Editing a nanobody against a temptin-like protein from Mytilus

The target was a temptin-like protein from Mytilus, possibly a single domain of it, with the sequence: MWTYSLVIVLNIQIYSCKPSYRDYIPNGYIVPNPCFSPGVWDAVGHYNPVHHTLIKNQFGVDYGSEARWSHGLCRMDSDRDNKTNGEELGDPNCDWFTGEIPTVKPIGHPGICEPVGSPWCIREQGFTCNDLENSANLKP

The starting binder was this nanobody, numbered sequentially like the target and not by an antibody scheme: QVQLVETGGGLVQPGGSLRLSCTASGFPSSRIIMTWYRQAPGKQRELVAVIYRNERNINYTDSVRGRFTISRDNTKNMVYLQMNSLKPEDTAVYYCNVFPSRSWGQGTQVTVSS

Folding the sequences together gives this model.
Amino acid sequence: MWTYSLVIVLNIQIYSCKPSYRDYIPNGYIVPNPCFSPGVWDAVGHYNPVHHTLIKNQFGVDYGSEARWSHGLCRMDSDRDNKTNGEELGDPNCDWFTGEIPTVKPIGHPGICEPVGSPWCIREQGFTCNDLENSANLKP
Amino acid sequence: QVQLVETGGGLVQPGGSLRLSCTASGFPSSRIIMTWYRQAPGKQRELVAVIYRNERNINYTDSVRGRFTISRDNTKNMVYLQMNSLKPEDTAVYYCNVFPSRSWGQGTQVTVSS
């Protein structure tokens, strides 16, 4: 028989859990880092893989405008690399809802044009992986 | 490559206003994010304001929100910073840039004091 103290500890853990923006997009915890394999890009709407900086990528801007993972956001190609945000995040049919486990793996980053450094993506966004790693704009 | 020229700085009393201008050239992308930074003596350069090519998408650091207004003229590749209700803590060299920042202009000095 478990004790009263174990119940209190479990309840404290529940109160410290907060939703993250990653909970509100499909595969938000496993978005591939286009500049470092097998890394992930946790701050999906920003040009920093970890920190929610003042500068957002176009997916971050579009998410803010849509306010949620909407059909509109899902069908956009925010980074203009000819894949929709849904295709990249593993919701190609735009039918995922918050709390579901996606059945399709993510294939890319919706806010970073891929391949990074290609002639097309240089024209669309204007950076290489080296630029992102060495830029003063990567500071928190 | 990218060339940045900032103008419009000066000496102003607290509560005053200044309008900064920046010409940016030599950048490769039609989806350009333009920025203002500032650097006070002995401090790190800090981001102040961001404006996207869609001119309605704008962001500010908290210390200037409601007092500063960033704007751009895409036909002239110009970015502006209207600074109102200036405070002594706004004293800094102000720099414009294009994200990602690869090089910096000379900046323009803003001094808010006596």

All structures and binding outcomes here are predictions, with no experiment behind them.

With N57K/N59M, both in the binder's CDR2, the predicted affinity for the target fell relative to the starting design. Binder N57 had rested against V61 in a target helix, and binder N59 had made a hydrogen bond to the backbone of target L54. The variant could not be placed reliably on the target, so there were no new contacts to inspect. Methionine cannot replace an amide's hydrogen bond, and lysine brings length and charge to a hydrophobic contact. Either might have been responsible. The starting design remained the running best.

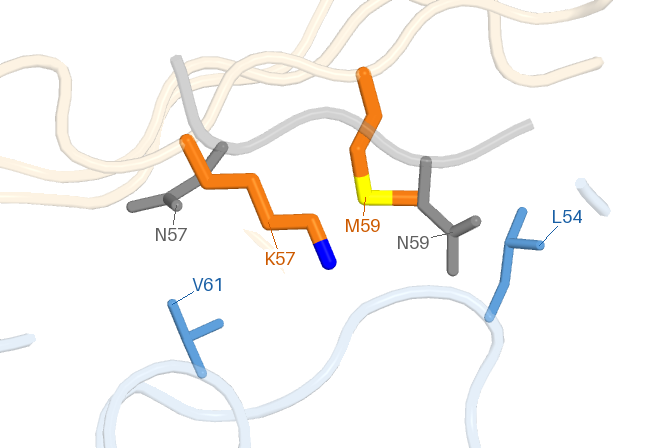
N57K/N59M beside target L54 and V61, with old side chains in gray, new ones in orange and target residues in blue. Here and below, any dashes link polar atoms that lie close in one sampled model; some don't hold up in repeat predictions, and the text doesn't count them.

The I33Q/F99L variant showed much poorer predicted binding. Binder I33 in CDR1 and F99 in CDR3 had both leaned on Y47 and I55, which lie in target loops, and without them no convincing complex emerged. One edit put a polar amide on that hydrophobic patch, while the other exchanged a broad ring for a smaller aliphatic group. Weakening the same patch from two sides was a plausible cause, though the shares could not be separated. Neither edit was kept.

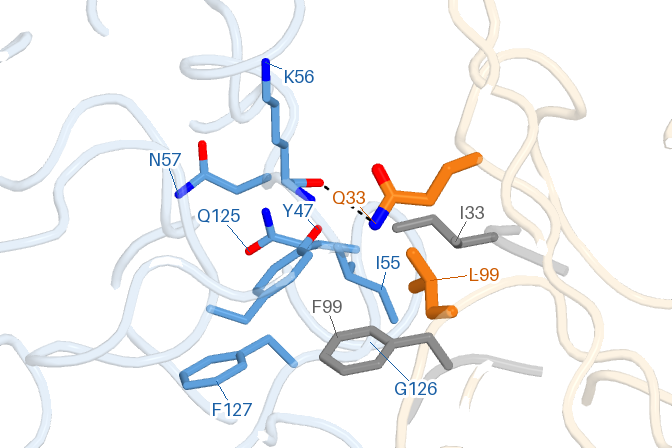
I33Q/F99L with target Y47, I55 and nearby residues, including F127.

After P100F, in CDR3, modelled binding was reduced. The proline had touched only target F127, whereas the phenylalanine reached Y47, F127, D131 and L132. The nanobody shifted, however, bringing its Y52 against target I55 and its R53 against target R80. Its framework residue L47 came away from I55, and its N59 lost the hydrogen bond to target L54. The ring seemed to have gained its contacts at the expense of the fit elsewhere, and setting two arginines together may have added a cost. The starting design stood.

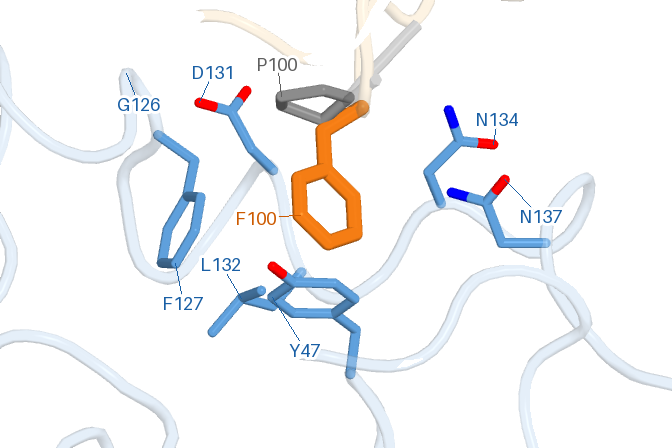
P100F among target Y47, F127, D131, L132 and their neighbours.

With Y52Q/R102N, the predicted affinity stayed about where it was. Binder Y52, in CDR2, had formed a hydrogen bond to the backbone of target K56 and lain against K56 and V61. Glutamine preserved the bond but gave up the packing. In CDR3, R102 had had no stable partner, and the asparagine only grazed target L138, which binder W104 also reached as the pose moved. This suggested that the hydrogen bond at position 52 mattered more than the ring, although the new contacts could have masked a loss. The edits were not carried forward.

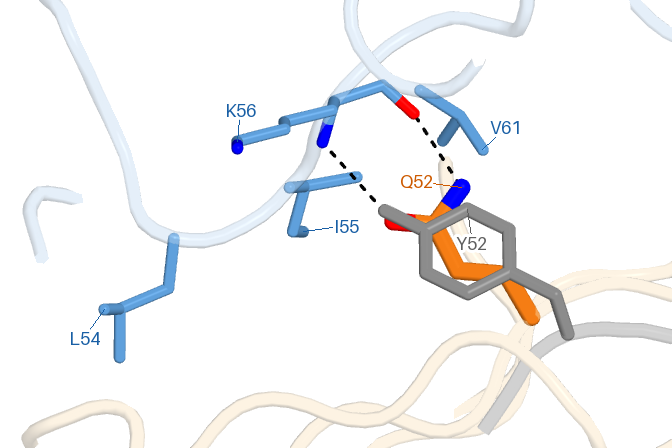
Y52Q next to target L54, I55, K56 and V61.

The F99I variant showed poorer predicted binding, and its position on the target was uncertain. Here the CDR3 phenylalanine that covered target Y47 and I55 was changed on its own. Isoleucine is also hydrophobic, but it is smaller, branches close to the backbone and offers no flat face to a tyrosine. Hydrophobicity alone was apparently not enough, and F99 stayed.

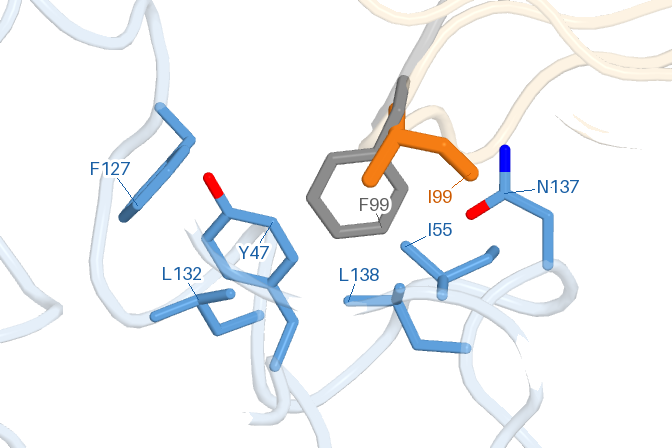
F99I with target Y47 and I55 and the nearby F127, L132, N137 and L138.

Binding after F99I/P100K was predicted to be greatly reduced. These adjacent CDR3 residues had supplied contacts to target Y47, I55 and F127, and the variant found no dependable pose. The drop was larger than with F99I alone, so the lysine probably added harm, perhaps by putting a charge beside F127 or by removing the proline's restraint on the loop. The starting design was still the running best.

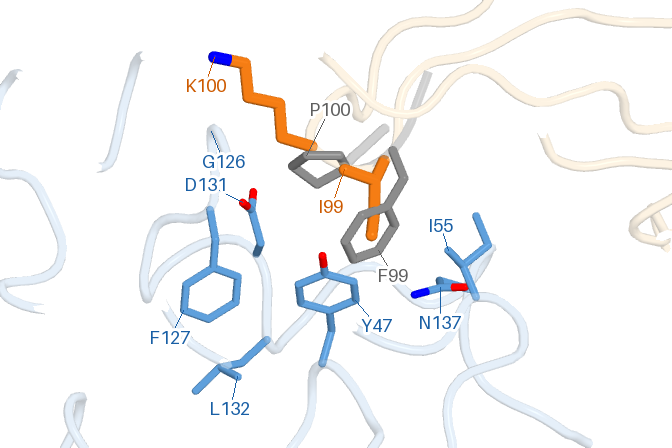
F99I/P100K near target Y47, I55, F127 and D131.

With P28L, in CDR1, the predicted affinity rose. Neither the proline nor the leucine held a steady contact with the target, and the gains came on either side. Binder F27 now lay against target I122, while binder S29 met Q125 and formed a hydrogen bond to its backbone. Removing the proline may have let CDR1 settle against this helical stretch of the target. The P28L design became the running best and the basis for further edits.

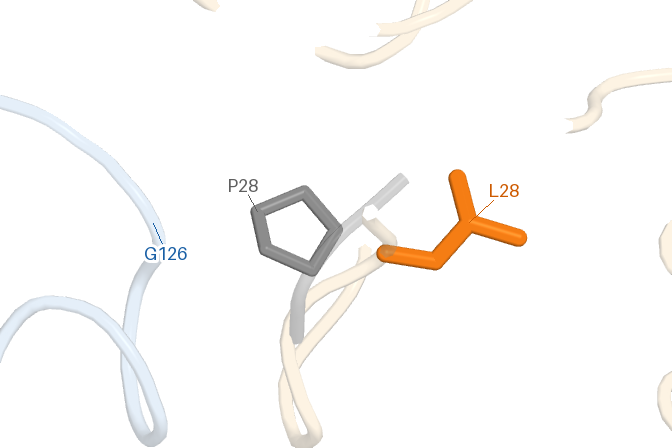
P28L with target G126.

The S29W/P100R variant showed much poorer predicted binding than the running best. Binder S29 had just acquired its hold on target Q125, and P100 sat against target F127. With both replaced, the model gave no trustworthy arrangement. Tryptophan may have been too bulky for a serine's close approach to the backbone, and arginine may have suited F127 poorly, but the pair did not show which mattered. Both were dropped.

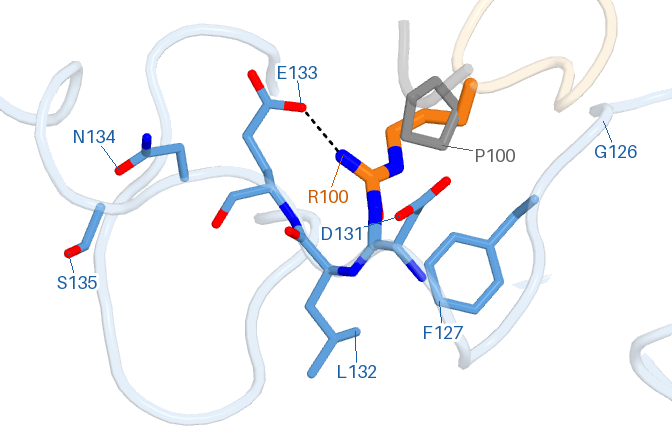
P100R alongside target G126, F127 and the stretch from D131 to S135.

After S29D/P100G, computed binding was again sharply reduced, with no well-defined complex. An ordinary charged aspartate cannot donate a hydrogen bond as serine can, and this one would have sat near target E124 as well as Q125. Glycine removed the ring that touched target F127 and would be expected to loosen CDR3. Both were reasonable suspects, and the P28L design was retained.

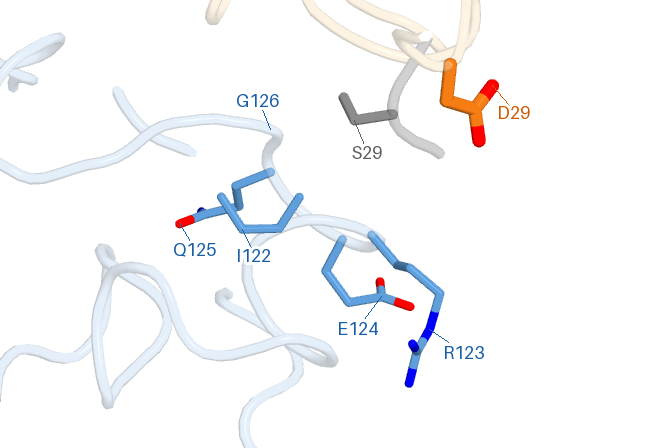
S29D near target I122 through G126, with the variant superimposed on the earlier design's pose.

With P100F, this time on the P28L background, the predicted affinity fell steeply. The proline's contact with target F127 was given up, and the phenylalanine variant had no reliable placement at all. Since the ring had shifted the nanobody before, one possibility was that such a shift conflicted with the way CDR1 now sat, though there were no contacts to confirm it. The running best was unchanged.

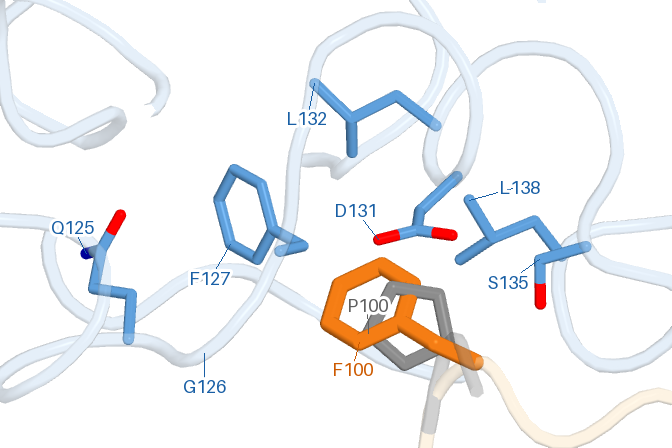
P100F with target F127, D131, L132 and surrounding residues.

The R31P/Y52L variant showed much poorer predicted binding. In the running best, binder R31 in CDR1 was well connected. It formed a hydrogen bond to target Q58, lay against Q58, R80 and E124, and made a backbone-to-backbone hydrogen bond with E124, all despite the like charge of R80. Proline has neither that long side chain nor a backbone NH, and leucine at 52 cannot make the side-chain hydrogen bond to target K56 that tyrosine and glutamine both made. Losing polar anchors in two loops could explain why no credible pose was found. The edits were discarded.

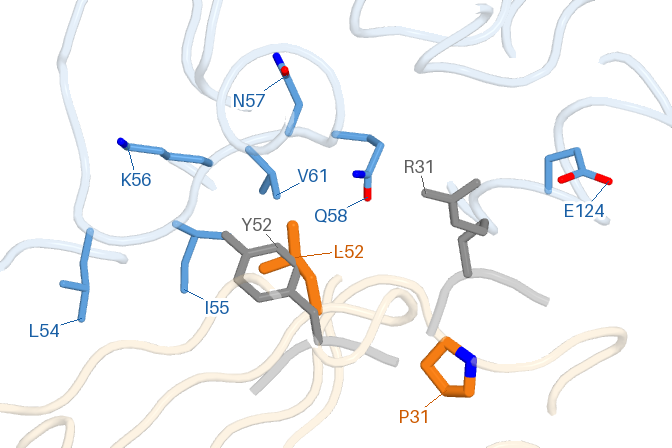
R31P/Y52L with target L54 through Q58, V61 and E124.

Binding after R31K/N59Y was predicted to be far weaker, and the complex was again poorly defined. Lysine kept the charge of binder R31 but not the flat guanidinium group, with its several hydrogen-bond donors, which may have been needed between target Q58 and E124. Tyrosine was meanwhile much larger than the asparagine that had bonded to the backbone of target L54. The result therefore could not be laid on the lysine alone. The P28L design remained the running best.

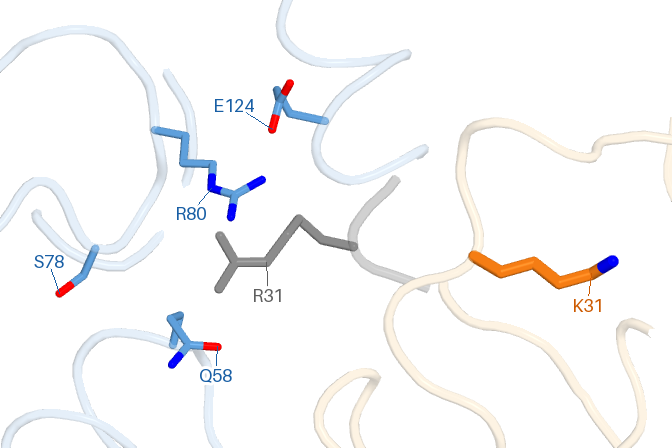
R31K near target Q58, S78, R80 and E124, with the variant overlaid on the earlier design's pose.

With F99I, now made in the P28L design, the predicted affinity dropped a long way. The phenylalanine had touched target Y47, I55 and S135. Isoleucine kept the first two and exchanged S135 for N137 and L138, while the backbones of binder V98 and S101 gained hydrogen bonds to target N137 and S135, respectively. In CDR1, though, S29 lost its bond to target Q125, and S30 lost its bonds to the backbone and side chain of target E124. The smaller residue seemed to favor new CDR3 contacts at the price of the CDR1 anchorage. F99 was kept once more.

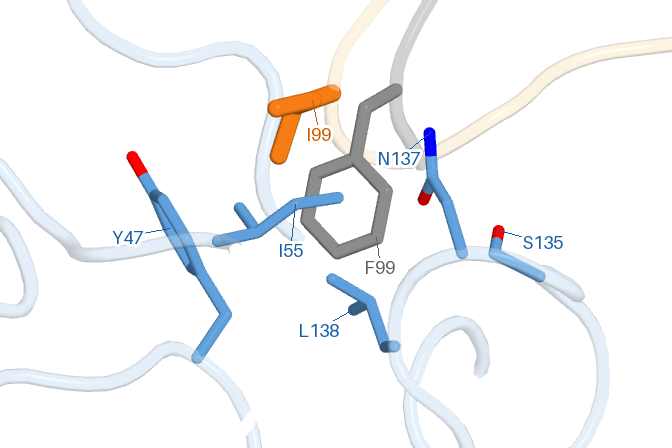
F99I among target Y47, I55, S135, N137 and L138.

The I32R/P100F variant showed better predicted binding. Binder I32, in CDR1, had made no lasting contact, but the arginine lay along target Q125 and G126 and formed a hydrogen bond to the Q125 backbone. F100 extended from target F127 to Y47, D131 and L138. As the pose shifted, binder R31 gained contact with target R123 and a salt bridge to E124, while binder R53 drew close to the like charge of target R80. The contacts of binder F27 with I122 and of S29 with Q125 disappeared.

This design differed from the much weaker-ranked P28L/P100F variant only by I32R, so the arginine made the difference when F100 was present. Its long side chain probably gave CDR1 a hold on Q125 that suited the shifted pose. I32R was not tried alone, leaving the phenylalanine's own contribution unknown. Both edits joined P28L in the new running best.

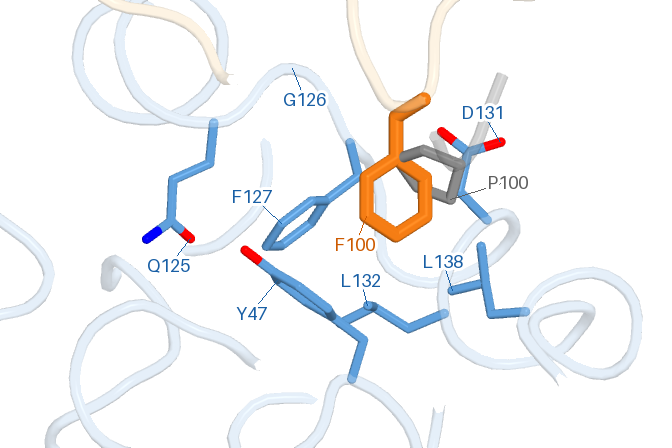
P100F with target Y47, Q125, G126, F127, D131, L132 and L138.

After S29F/N57D, modelled binding improved. Binder S29 no longer had a regular contact in this pose, and the phenylalanine made none either. At binder position 57, aspartate kept the asparagine's contact with target V61 and added a hydrogen bond to Q58, although it sat near the like charge of D62. Binder R31 lost its contact with target R123. The new hydrogen bond was the most visible explanation, but an indirect effect of F29 on CDR1 could not be excluded. Both edits were carried forward.

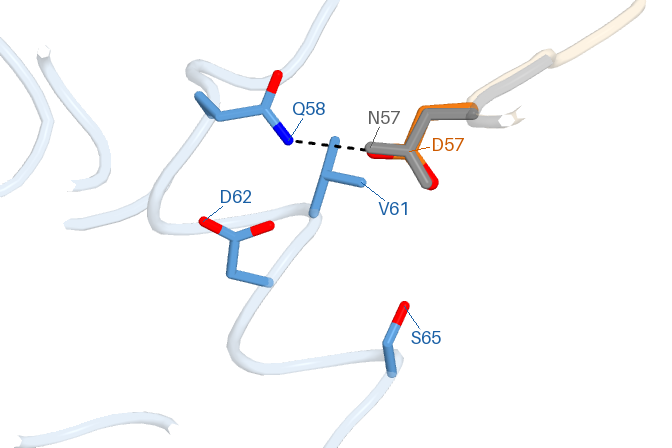
N57D beside target Q58, V61, D62 and S65.

That design, P28L/S29F/I32R/N57D/P100F, was the best overall, with a confidently modelled interface and far better predicted binding than the start. Its sequence was: QVQLVETGGGLVQPGGSLRLSCTASGFLFSRRIMTWYRQAPGKQRELVAVIYRNERDINYTDSVRGRFTISRDNTKNMVYLQMNSLKPEDTAVYYCNVFFSRSWGQGTQVTVSS

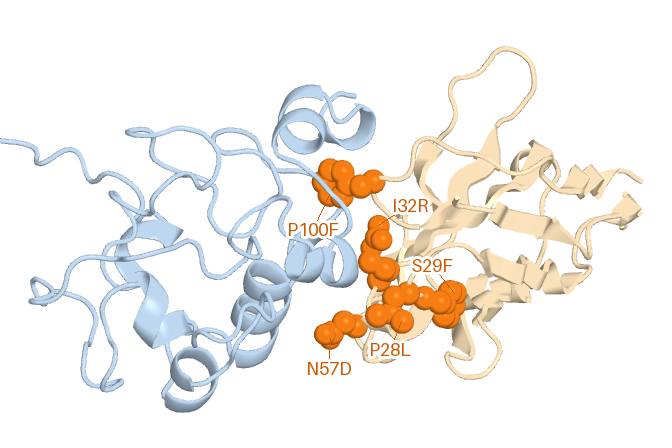
The whole final complex, with the target in pale blue, the binder in pale orange and the side chains that differ from the start as orange spheres.

The predictions favored a binder that covered the target's hydrophobic patch at Y47 and I55 and was secured by polar contacts on either side. Binder F99 carried that patch, helped on I55 by binder L47 and V50, and an aromatic ring at 99 outperformed isoleucine in both backgrounds. A second ring at 100 could span target Y47, F127, D131 and L132, but was favored only together with arginine at 32. Beside it, binder R102 ended in a salt bridge with target D131.

In CDR1, the preferred arrangement had leucine in place of proline at 28, finally resting on target R123, an arginine at 31 to pair with target E124, and another at 32 to reach the Q125 backbone. In CDR2, it had a hydrogen-bonding side chain at 52 for the target K56 backbone and a short acceptor at 57 that could reach Q58 while touching V61. Some nearby like charge, at target R80 and D62, was tolerated.

The models argued against shrinking F99 and against adding bulk at 100 without support from CDR1. Lysine, arginine or glycine at 100, and replacements of binder R31, I33 or N59, appeared only in unfavorable pairs, so those warnings were less specific. Above all, the predictions disfavored edits that gained contacts in one loop while loosening the hold of another.